# Fitting a helical minibinder to a DNA polymerase V subunit

The starting design is a 64-residue minibinder that lays two helices across strands and loops of its target, the autoproteolytic subunit of translesion error-prone DNA polymerase V from Spartinivicinus.

Target sequence: MQVIQRYTAKQHASQVTVPLLSSHVAAGFPSPADDYVEADLNLHDFAVKHPAATFFVRAKGESMVEVGIQSGDILVVDRALTPQNGDVVIAALDGELTVKQLQLAKNKAWLIPRNPQFKPIEITEHFDCVIWGVVAHSLHSFR

Starting binder sequence: SREAELKRIYRTNVRLNNAYLSRIYELKADGSRDGLKEADETTQLHIAAGSIMLAAQLELKAMQ

Structure prediction before any mutation:
């Protein structure tokens, strides 16, 4: 899966919020009055924890559909996060940014394409291979 | 040449990015207050190396 567009996150977003609506079910006693969430949501503040280290990228291709990322999705990439086993990451491979899943085991690391047509890449090989940032969220547009 | 300089900048910052990331893992595994403070500082260096790496690659790509 390729990165085809890159955007920087603003350090200070608009203060506009939108009500977060949800159903509240407590201990098996649902109440109609609990269907409305008490908090307003600023989507930027929800998705962007480290604004100076966060980028948005547009993904292209189908190699990550098994983890819920589709072509055209906007990915929120946080470069201040420490990559962990199982994270979806942006990797630079041969100078190209690509989306992979990170597998960490013992002293080895692999970049896993989530498409059976592609093989895992061990990071310790000769490639100019680097983990650039962690994908914290994806935004899928249905329109 | 500018191309050779950009390739050198790119490779240097790939190595720095990976070295800083490895150092962050070590410092967080230590878990001491001083280690965690150094992990935060090293994270800023990791971010900077990645930014320089990407900028060099974008300029190289535009020369092709």
């Amino acid at each position: 899966m390729q990165v085809i567009q890159r955007y920087t996150a603003k350090q200070h977003a608009s203060q506009v919020t939108v009500p977060l609506l949800s159903s509240h079910v407590a201990a098996g006693f649902p109440s109609p009055a609990d269907d409305y969430v008490e908090a307003d949501l600023n989507l930027h503040d929800f998705a962007v924890k480290h604004p100076a280290a966060t980028f948005f990228v547009r993904a292209k291709g189908e190699s990550m559909v098994e983890v819920g990322i589709q072509s055209g999705d906007i990915l929120v990439v946080d470069r201040a996060l420490t990559p962990q086993n199982g994270d979806v990451v942006i990797a630079a491979l041969d100078g190209e940014l690509t989306v992979k899943q990170l597998q960490l085991a013992k002293n080895k690391a692999w970049l896993i394409p989530r498409n059976p047509q592609f093989k895992p890449i061990e990071i310790t090989e000769h490639f100019d291979c680097v983990i650039w940032g962690v994908v914290a969220h994806s935004l899928h547009s249905f329109r | 040449s500018r191309e050779a300089e950009l390739k050198r900048i790119y490779r240097t910052n790939v190595r720095l990015n990976n070295a800083y990331l490895s150092r962050i893992y070590e410092l967080k595994a230590d878990g001491s207050r001083d280690g965690l403070k150094e992990a935060d500082e090293t994270t800023q260096l990791h971010i900077a190396a990645g930014s320089i790496m990407l900028a060099a690659q974008l300029e190289l790509k535009a020369m092709q």

On binder helix 1, Y10, N17, N18 and Y25 hydrogen-bond to the target's backbone, L21 rests against target P83 and I131, and K28 bonds to target T82. Helix 2 runs from T43 and I47, beside target A80, past L54 on target W132, to a salt bridge between K61 and target E96. Residues belong to the binder unless marked as the target's.

Every structure and outcome here comes from calculation, not from measurement.

## Contacts along the two helices

What does Q57H do near the end of helix 2? It is predicted to bind about as well as the start, which remains the current lead. Glutamine touches target G95 and bonds to its backbone, whereas histidine lies against target W132. V14 gains contact with target V130, but N17 leaves that residue, and both Y10 and N17 lose their backbone bonds. The gains may offset the losses.

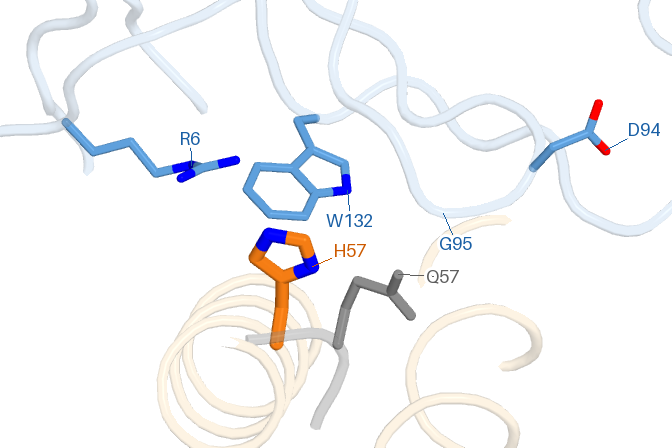
Q57H beside target R6, D94, G95 and W132, with the old side chain gray, the new one orange and target residues blue. Each close-up shows one of several predicted models, with close polar atoms joined by dashes; some don't hold up in repeat predictions, and the text doesn't count them.

How does helix 2 respond to T43F/H46Y/G50I? The variant is predicted to bind far worse and is dropped. In the current lead, T43 sits on target A80, while H46 and G50 only graze the surface around target R79. All three replacements are larger, so crowding is plausible, but the variant has no reliable placement in which to check this.

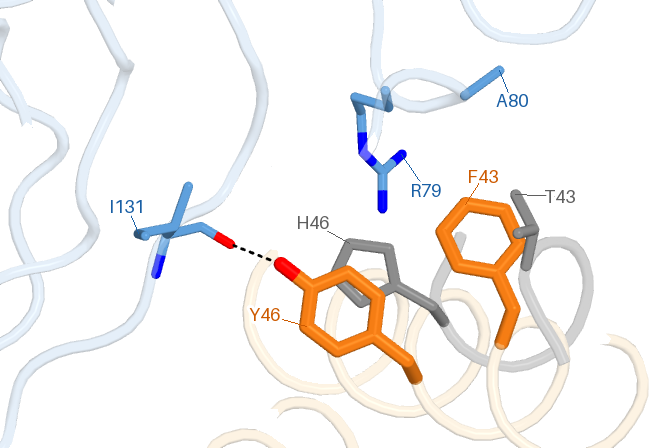
T43F and H46Y near target R79, A80 and I131.

What follows from L21Q/G50Q/K61L? The calculation strongly disfavors it, so the current lead stays. A polar amide replaces the leucine against target P83 and I131, position 50 acquires a side chain, and position 61 loses the charge that pairs with target E96. Any of these could matter, and the new geometry is too uncertain to choose among them.

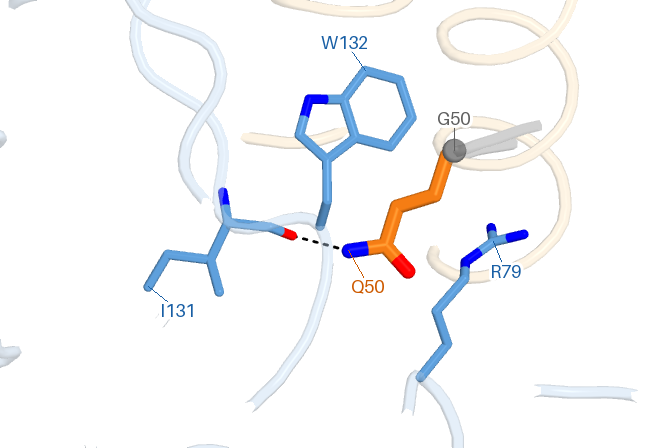
G50Q with target R79, I131 and W132.

How does Y10K/L21R/M53I compare? It is predicted to bind much more weakly and is set aside. Originally Y10 bonds to the backbone of target G95, M53 lies on target V130, and L21 covers a nonpolar patch. Burying a charged arginine on that patch could be costly, although the variant cannot be positioned with confidence and no change is isolated.

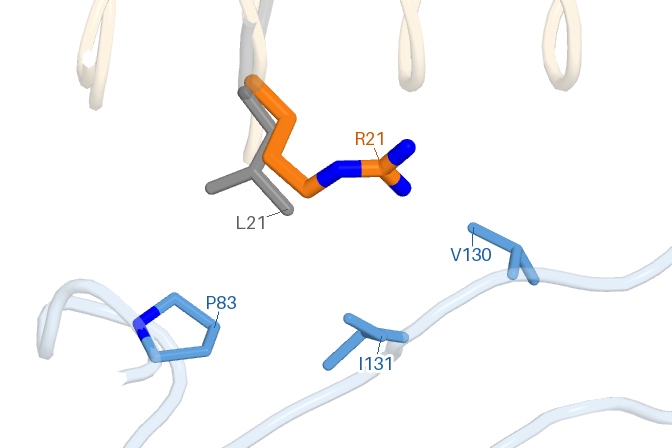
L21R, laid onto the earlier design's pose, with target P83, V130 and I131.

What happens when K28Y/Q57L/K61R alters both ends of the interface? Predicted binding is far worse, and none of the changes is kept. In the current lead, these positions make polar contacts with target T82, G95 and E96, respectively. Arginine preserves a positive charge, tyrosine removes one, and leucine has no side-chain group for hydrogen bonding. Where they would settle is unresolved.

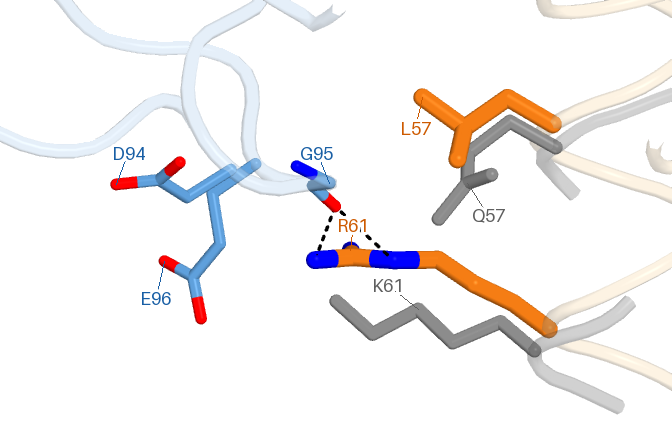
Q57L and K61R beside target D94, G95 and E96.

What is the effect of Y25V/K28N/G50Y? It is heavily disfavored by the calculation, leaving the current lead in place. Y25 covers target T82 and P83 and bonds to the latter's backbone, while K28 bonds to target T82. Shorter side chains may fail to reach this loop, and tyrosine may not fit at position 50. No trustworthy arrangement emerges to test either idea.

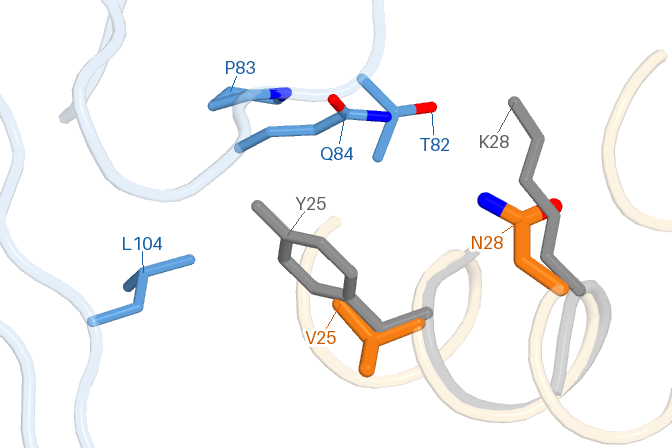
Y25V and K28N, overlaid on the earlier design's pose, with target T82, P83, Q84 and L104.

How does Y10F/N18S/I24L fare on helix 1? It is predicted to bind worse and is not carried forward. Phenylalanine lacks the hydroxyl available for Y10's bond to target G95, and serine may be too short to reproduce N18's bond to the backbone of target C129. I24 only brushes target T82. Lost hydrogen bonds are a reasonable guess, though the variant's position is uncertain.

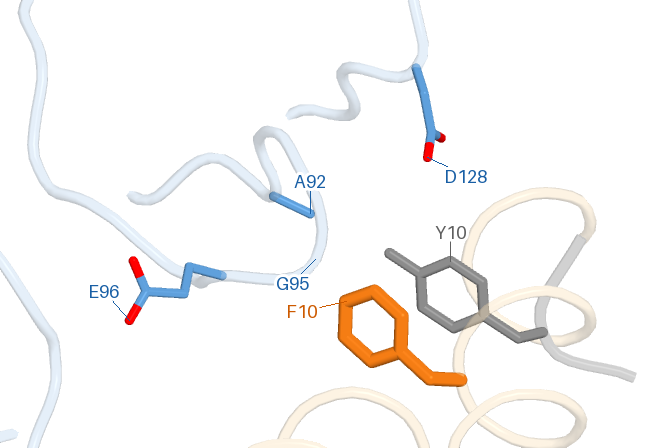
Y10F among target A92, G95, E96 and D128.

## Around target R79 and G95

What does S51D do opposite an arginine? Predicted binding is essentially unchanged, so the start is still the current lead. Serine's hydrogen bond to target R79 becomes a salt bridge. Meanwhile V14 picks up target V130, and N17 loses its bond to target I131. Charged groups must shed some water to pair, which may cancel the bridge's benefit.

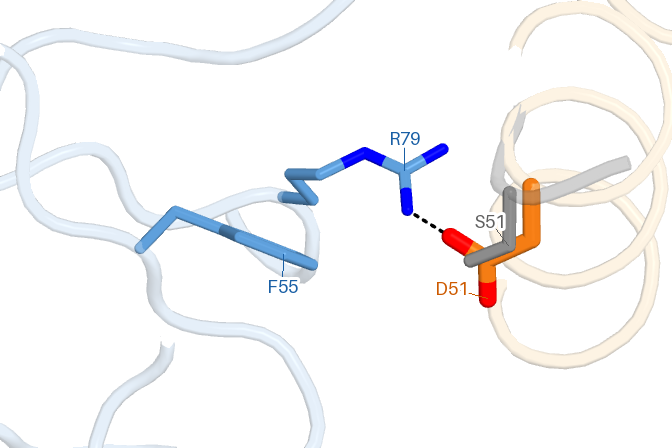
S51D with target F55 and R79.

What if that change comes as part of S51D/I52V/Q57M? This design is predicted to bind more tightly and becomes the current lead. D51 again pairs with target R79, and position 52 has no lasting target contact before or after. M57 gives up glutamine's hydrogen bond but stays against target G95 and reaches target L97. M53 adds target A92, while N17 loses its backbone bond. Since S51D alone is neutral, flexible, nonpolar methionine meeting a leucine is an attractive explanation, but its contribution is not isolated.

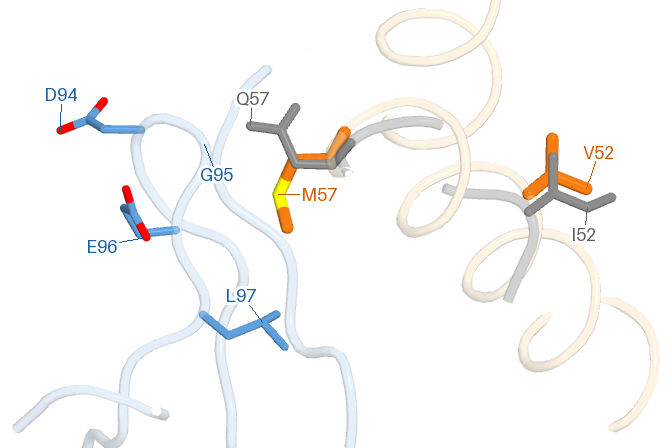
Q57M and I52V, shown with target D94, G95, E96 and L97.

Does lengthening the acid through D51E matter? The calculation has no real preference, and D51 stays. Glutamate keeps the salt bridge to target R79 and also touches target F55. Elsewhere, Y10 meets target D128, I47 meets target A53 and N17 regains its backbone bond, but N18 loses its own and M53 leaves target A92. Either acid appears to suit this site.

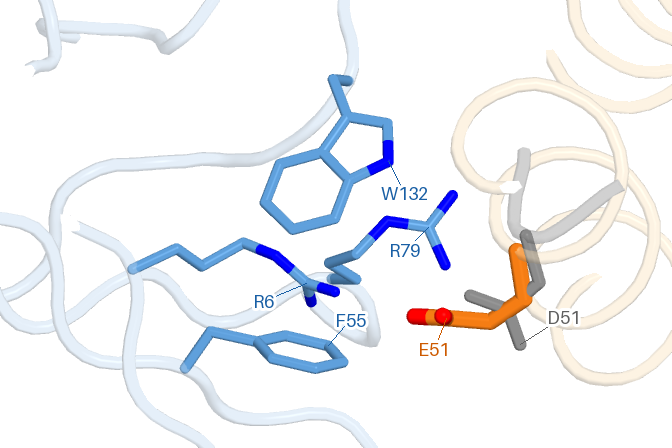
D51E near target R6, F55, R79 and W132.

## The target's T82 loop and neighboring strands

What does K28Y do by itself? The variant is predicted to bind far more weakly, so lysine is retained. K28 both lies against target T82 and hydrogen-bonds to it, while tyrosine keeps only the packing. The bond, the charge or lysine's flexibility therefore seems important. This change may also contribute to the earlier result for K28Y/Q57L/K61R.

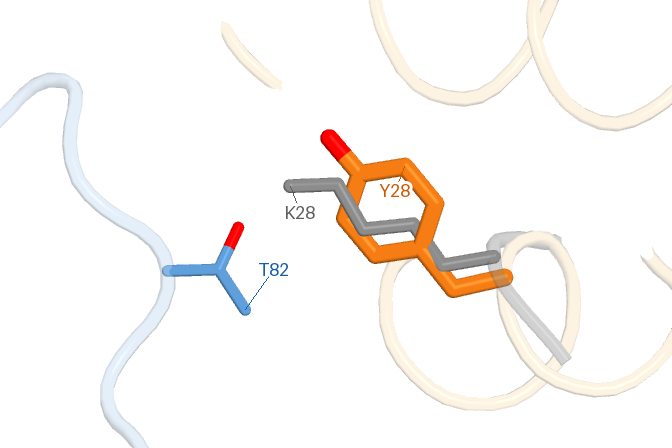
K28Y next to target T82.

Where does G35A/H46F/M53L leave the design? It is favored by the calculation, and all three changes enter the current lead. Position 35 stays clear of the target, though alanine generally steadies a helix better than glycine. F46 skims target R79 and I131 as histidine does, and now target W132 too. L53 keeps target V130 but loses its packing on target A92. The backbone of G50 gains a hydrogen bond to target W132, and N17 recovers its bond to target I131. The helices may seat better, but the credit belongs to the group.

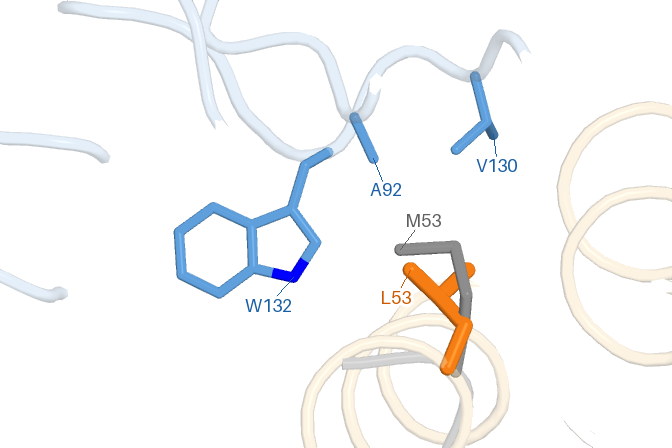
M53L with target A92, V130 and W132.

What comes of L21V/I47V/D51S? Predicted binding is much weaker, and the current lead stands. L21 normally meets target P83 and I131, I47 lies across target R79 and A80, and D51 pairs with that arginine. Shortening both nonpolar side chains could leave gaps, though no dependable complex shows this. The return to serine seems a less likely cause, given the neutral S51D trial.

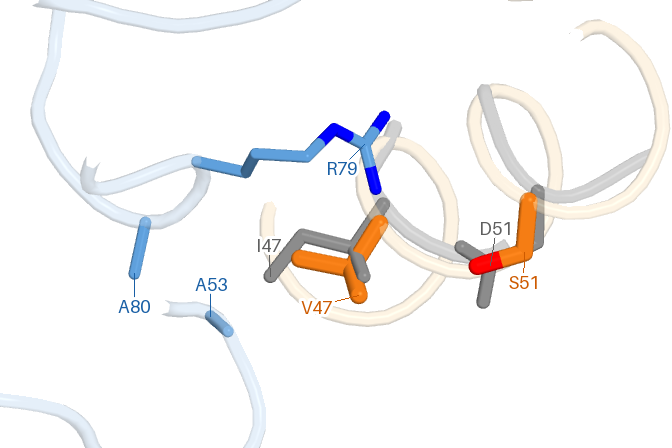
I47V and D51S near target A53, R79 and A80.

How does helix 1 take L21A/I24V/Y25F? The calculation disfavors it by a wide margin, and it is discarded. Alanine removes most of the side chain facing target P83 and I131, and valine trims I24, which now rests on target T82. Phenylalanine keeps Y25's ring but lacks a hydroxyl for the backbone of target P83. The hold on this loop probably loosens, although the new contacts cannot be read reliably.

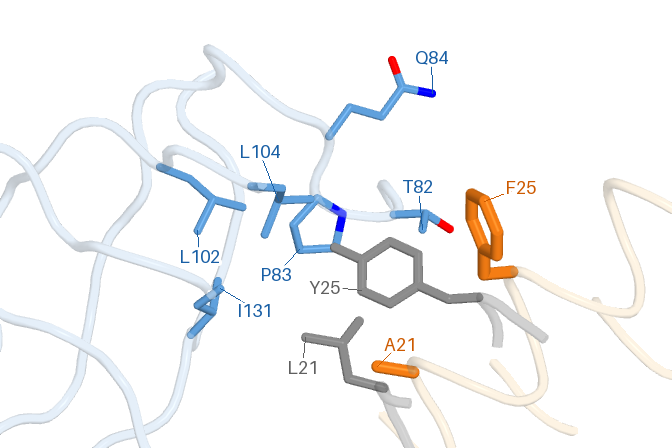
Y25F and L21A with target T82, P83, Q84, L102, L104 and I131.

And what of D51N/L54F/K61Y on helix 2? It is predicted to bind far worse, so the current lead is unchanged. The charges that pair with target R79 and E96 both disappear, and a rigid ring replaces the leucine against target L97 and W132. Lost attraction and poor fit are both possible, and the binder's placement is too doubtful to separate them.

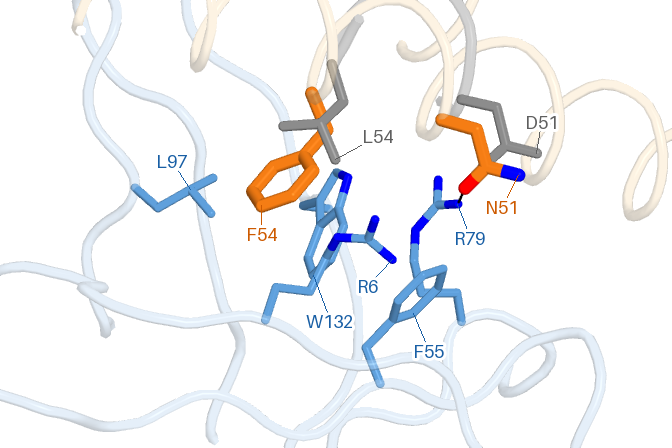
L54F and D51N with target R6, F55, R79, L97 and W132.

## Around target V130 and D128

What does N17M do on the target's strand? It is predicted to bind better and joins the current lead. Asparagine touches target V130 and bonds to the backbone of target I131. Methionine forfeits that bond but spans target V130 and W132. Y10 also regains its bond to target G95 and lies against it, while L53 and L54 ease away from target V130 and L97, respectively. This single change suggests that covering the valine and tryptophan is worth more here than the polar contact.

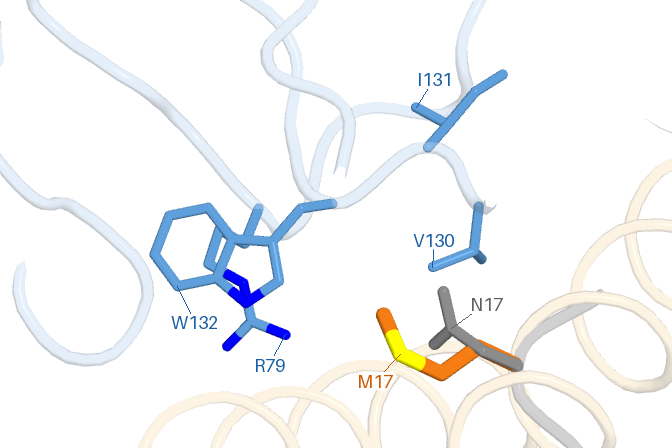
N17M beside target R79, V130, I131 and W132.

Does S22A/D30E/L53M shift the balance? It comes out about level in the calculation and is not adopted. Positions 22 and 30 make no persistent target contact in either form. M53 rests on target A92, which L53 only brushes, and L54 regains target L97. In exchange, Y10 loses its packing on target G95 and G50 its bond to target W132. Position 53 appears to tolerate either side chain.

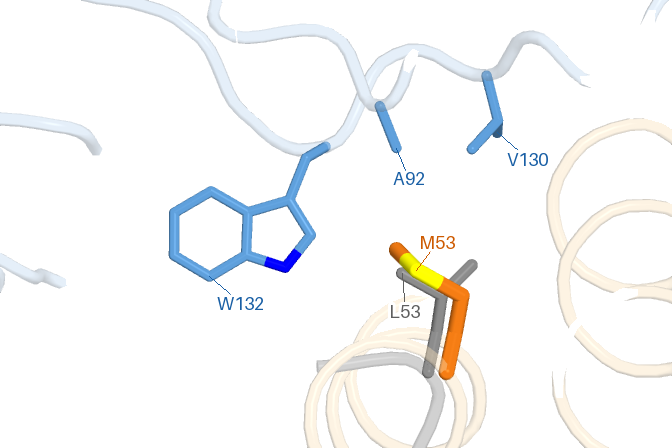
L53M near target A92, V130 and W132.

What results from Y10E/M17V/L53F? The variant is predicted to bind more weakly and is passed over. E10 has no stable contact to replace tyrosine's with target G95, and V17 reaches target V130 but not W132. F53 settles on target A92 and V130, and L54 regains target L97, yet N18 and L21 lose some packing and G50 loses its backbone bond. Reduced coverage of the strand may contribute, as may repulsion between E10 and target D128.

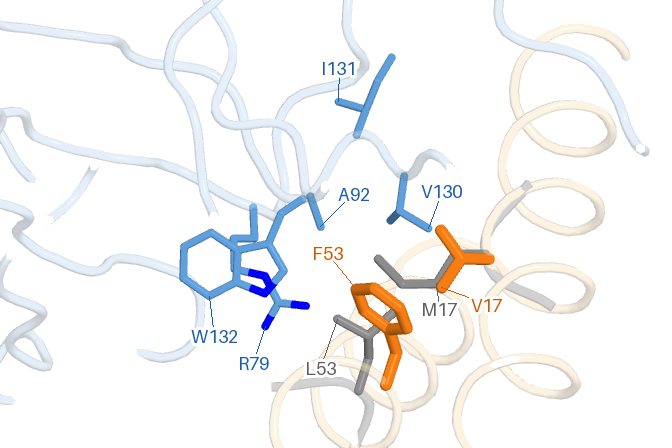
M17V and L53F with target R79, A92, V130, I131 and W132.

What does Y10K do alone? It is predicted to bind about as tightly as the current lead, which keeps Y10. Lysine exchanges tyrosine's packing and hydrogen bond at target G95 for a salt bridge with target D128, apparently an even trade. This points toward the other changes in Y10K/L21R/M53I as the source of that trial's loss, although the surrounding design differs.

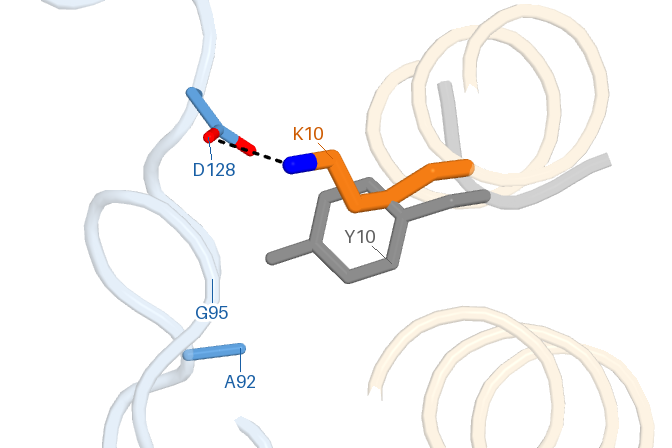
Y10K with target A92, G95 and D128.

## The whole interface

The best design overall carries N17M/G35A/H46F/S51D/I52V/M53L/Q57M. It is predicted to bind far better than the start, and its interface is modelled with confidence.

Final binder sequence: SREAELKRIYRTNVRLMNAYLSRIYELKADGSRDALKEADETTQLFIAAGDVLLAAMLELKAMQ

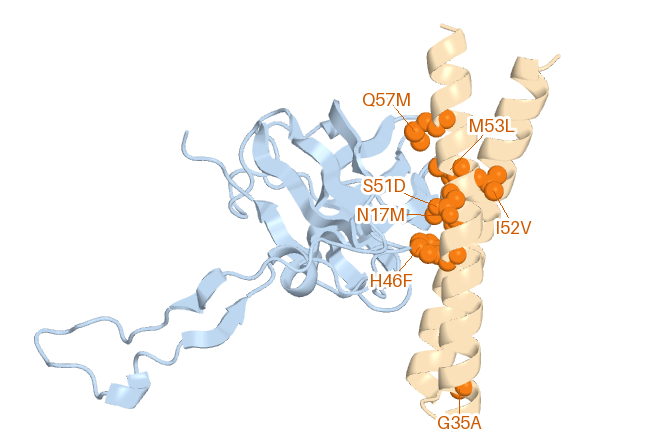
The final complex, with the target pale blue, the binder pale orange and side chains that differ from the start as orange spheres.

On helix 1, the predictions favor nonpolar coverage flanked by hydrogen bonds. Methionine at 17 spans target V130 and W132, and leucine at 21 covers target P83 and I131. N18 and Y25 bond to the target's backbone, and K28 to target T82. Single changes support the choices at 17 and 28, while those at 18, 21 and 25 rest on contacts and grouped changes. Position 10 accepts tyrosine or lysine, each with its own partner.

On helix 2, they favor aliphatic side chains at 47 and 54, leucine or methionine at 53, and methionine at 57 reaching target L97. Either acid at 51 can pair with target R79, although serine does about as well in the starting design, and K61 complements target E96. Glycine at 50 appears to let the backbone approach target W132.

The clearest change to avoid is tyrosine at 28. The predictions also disfavor combinations that add bulk at 50, make 21 smaller or polar, remove both salt bridges, or join an acid at 10 with a short side chain at 17, though none of those trials pins the loss on one change.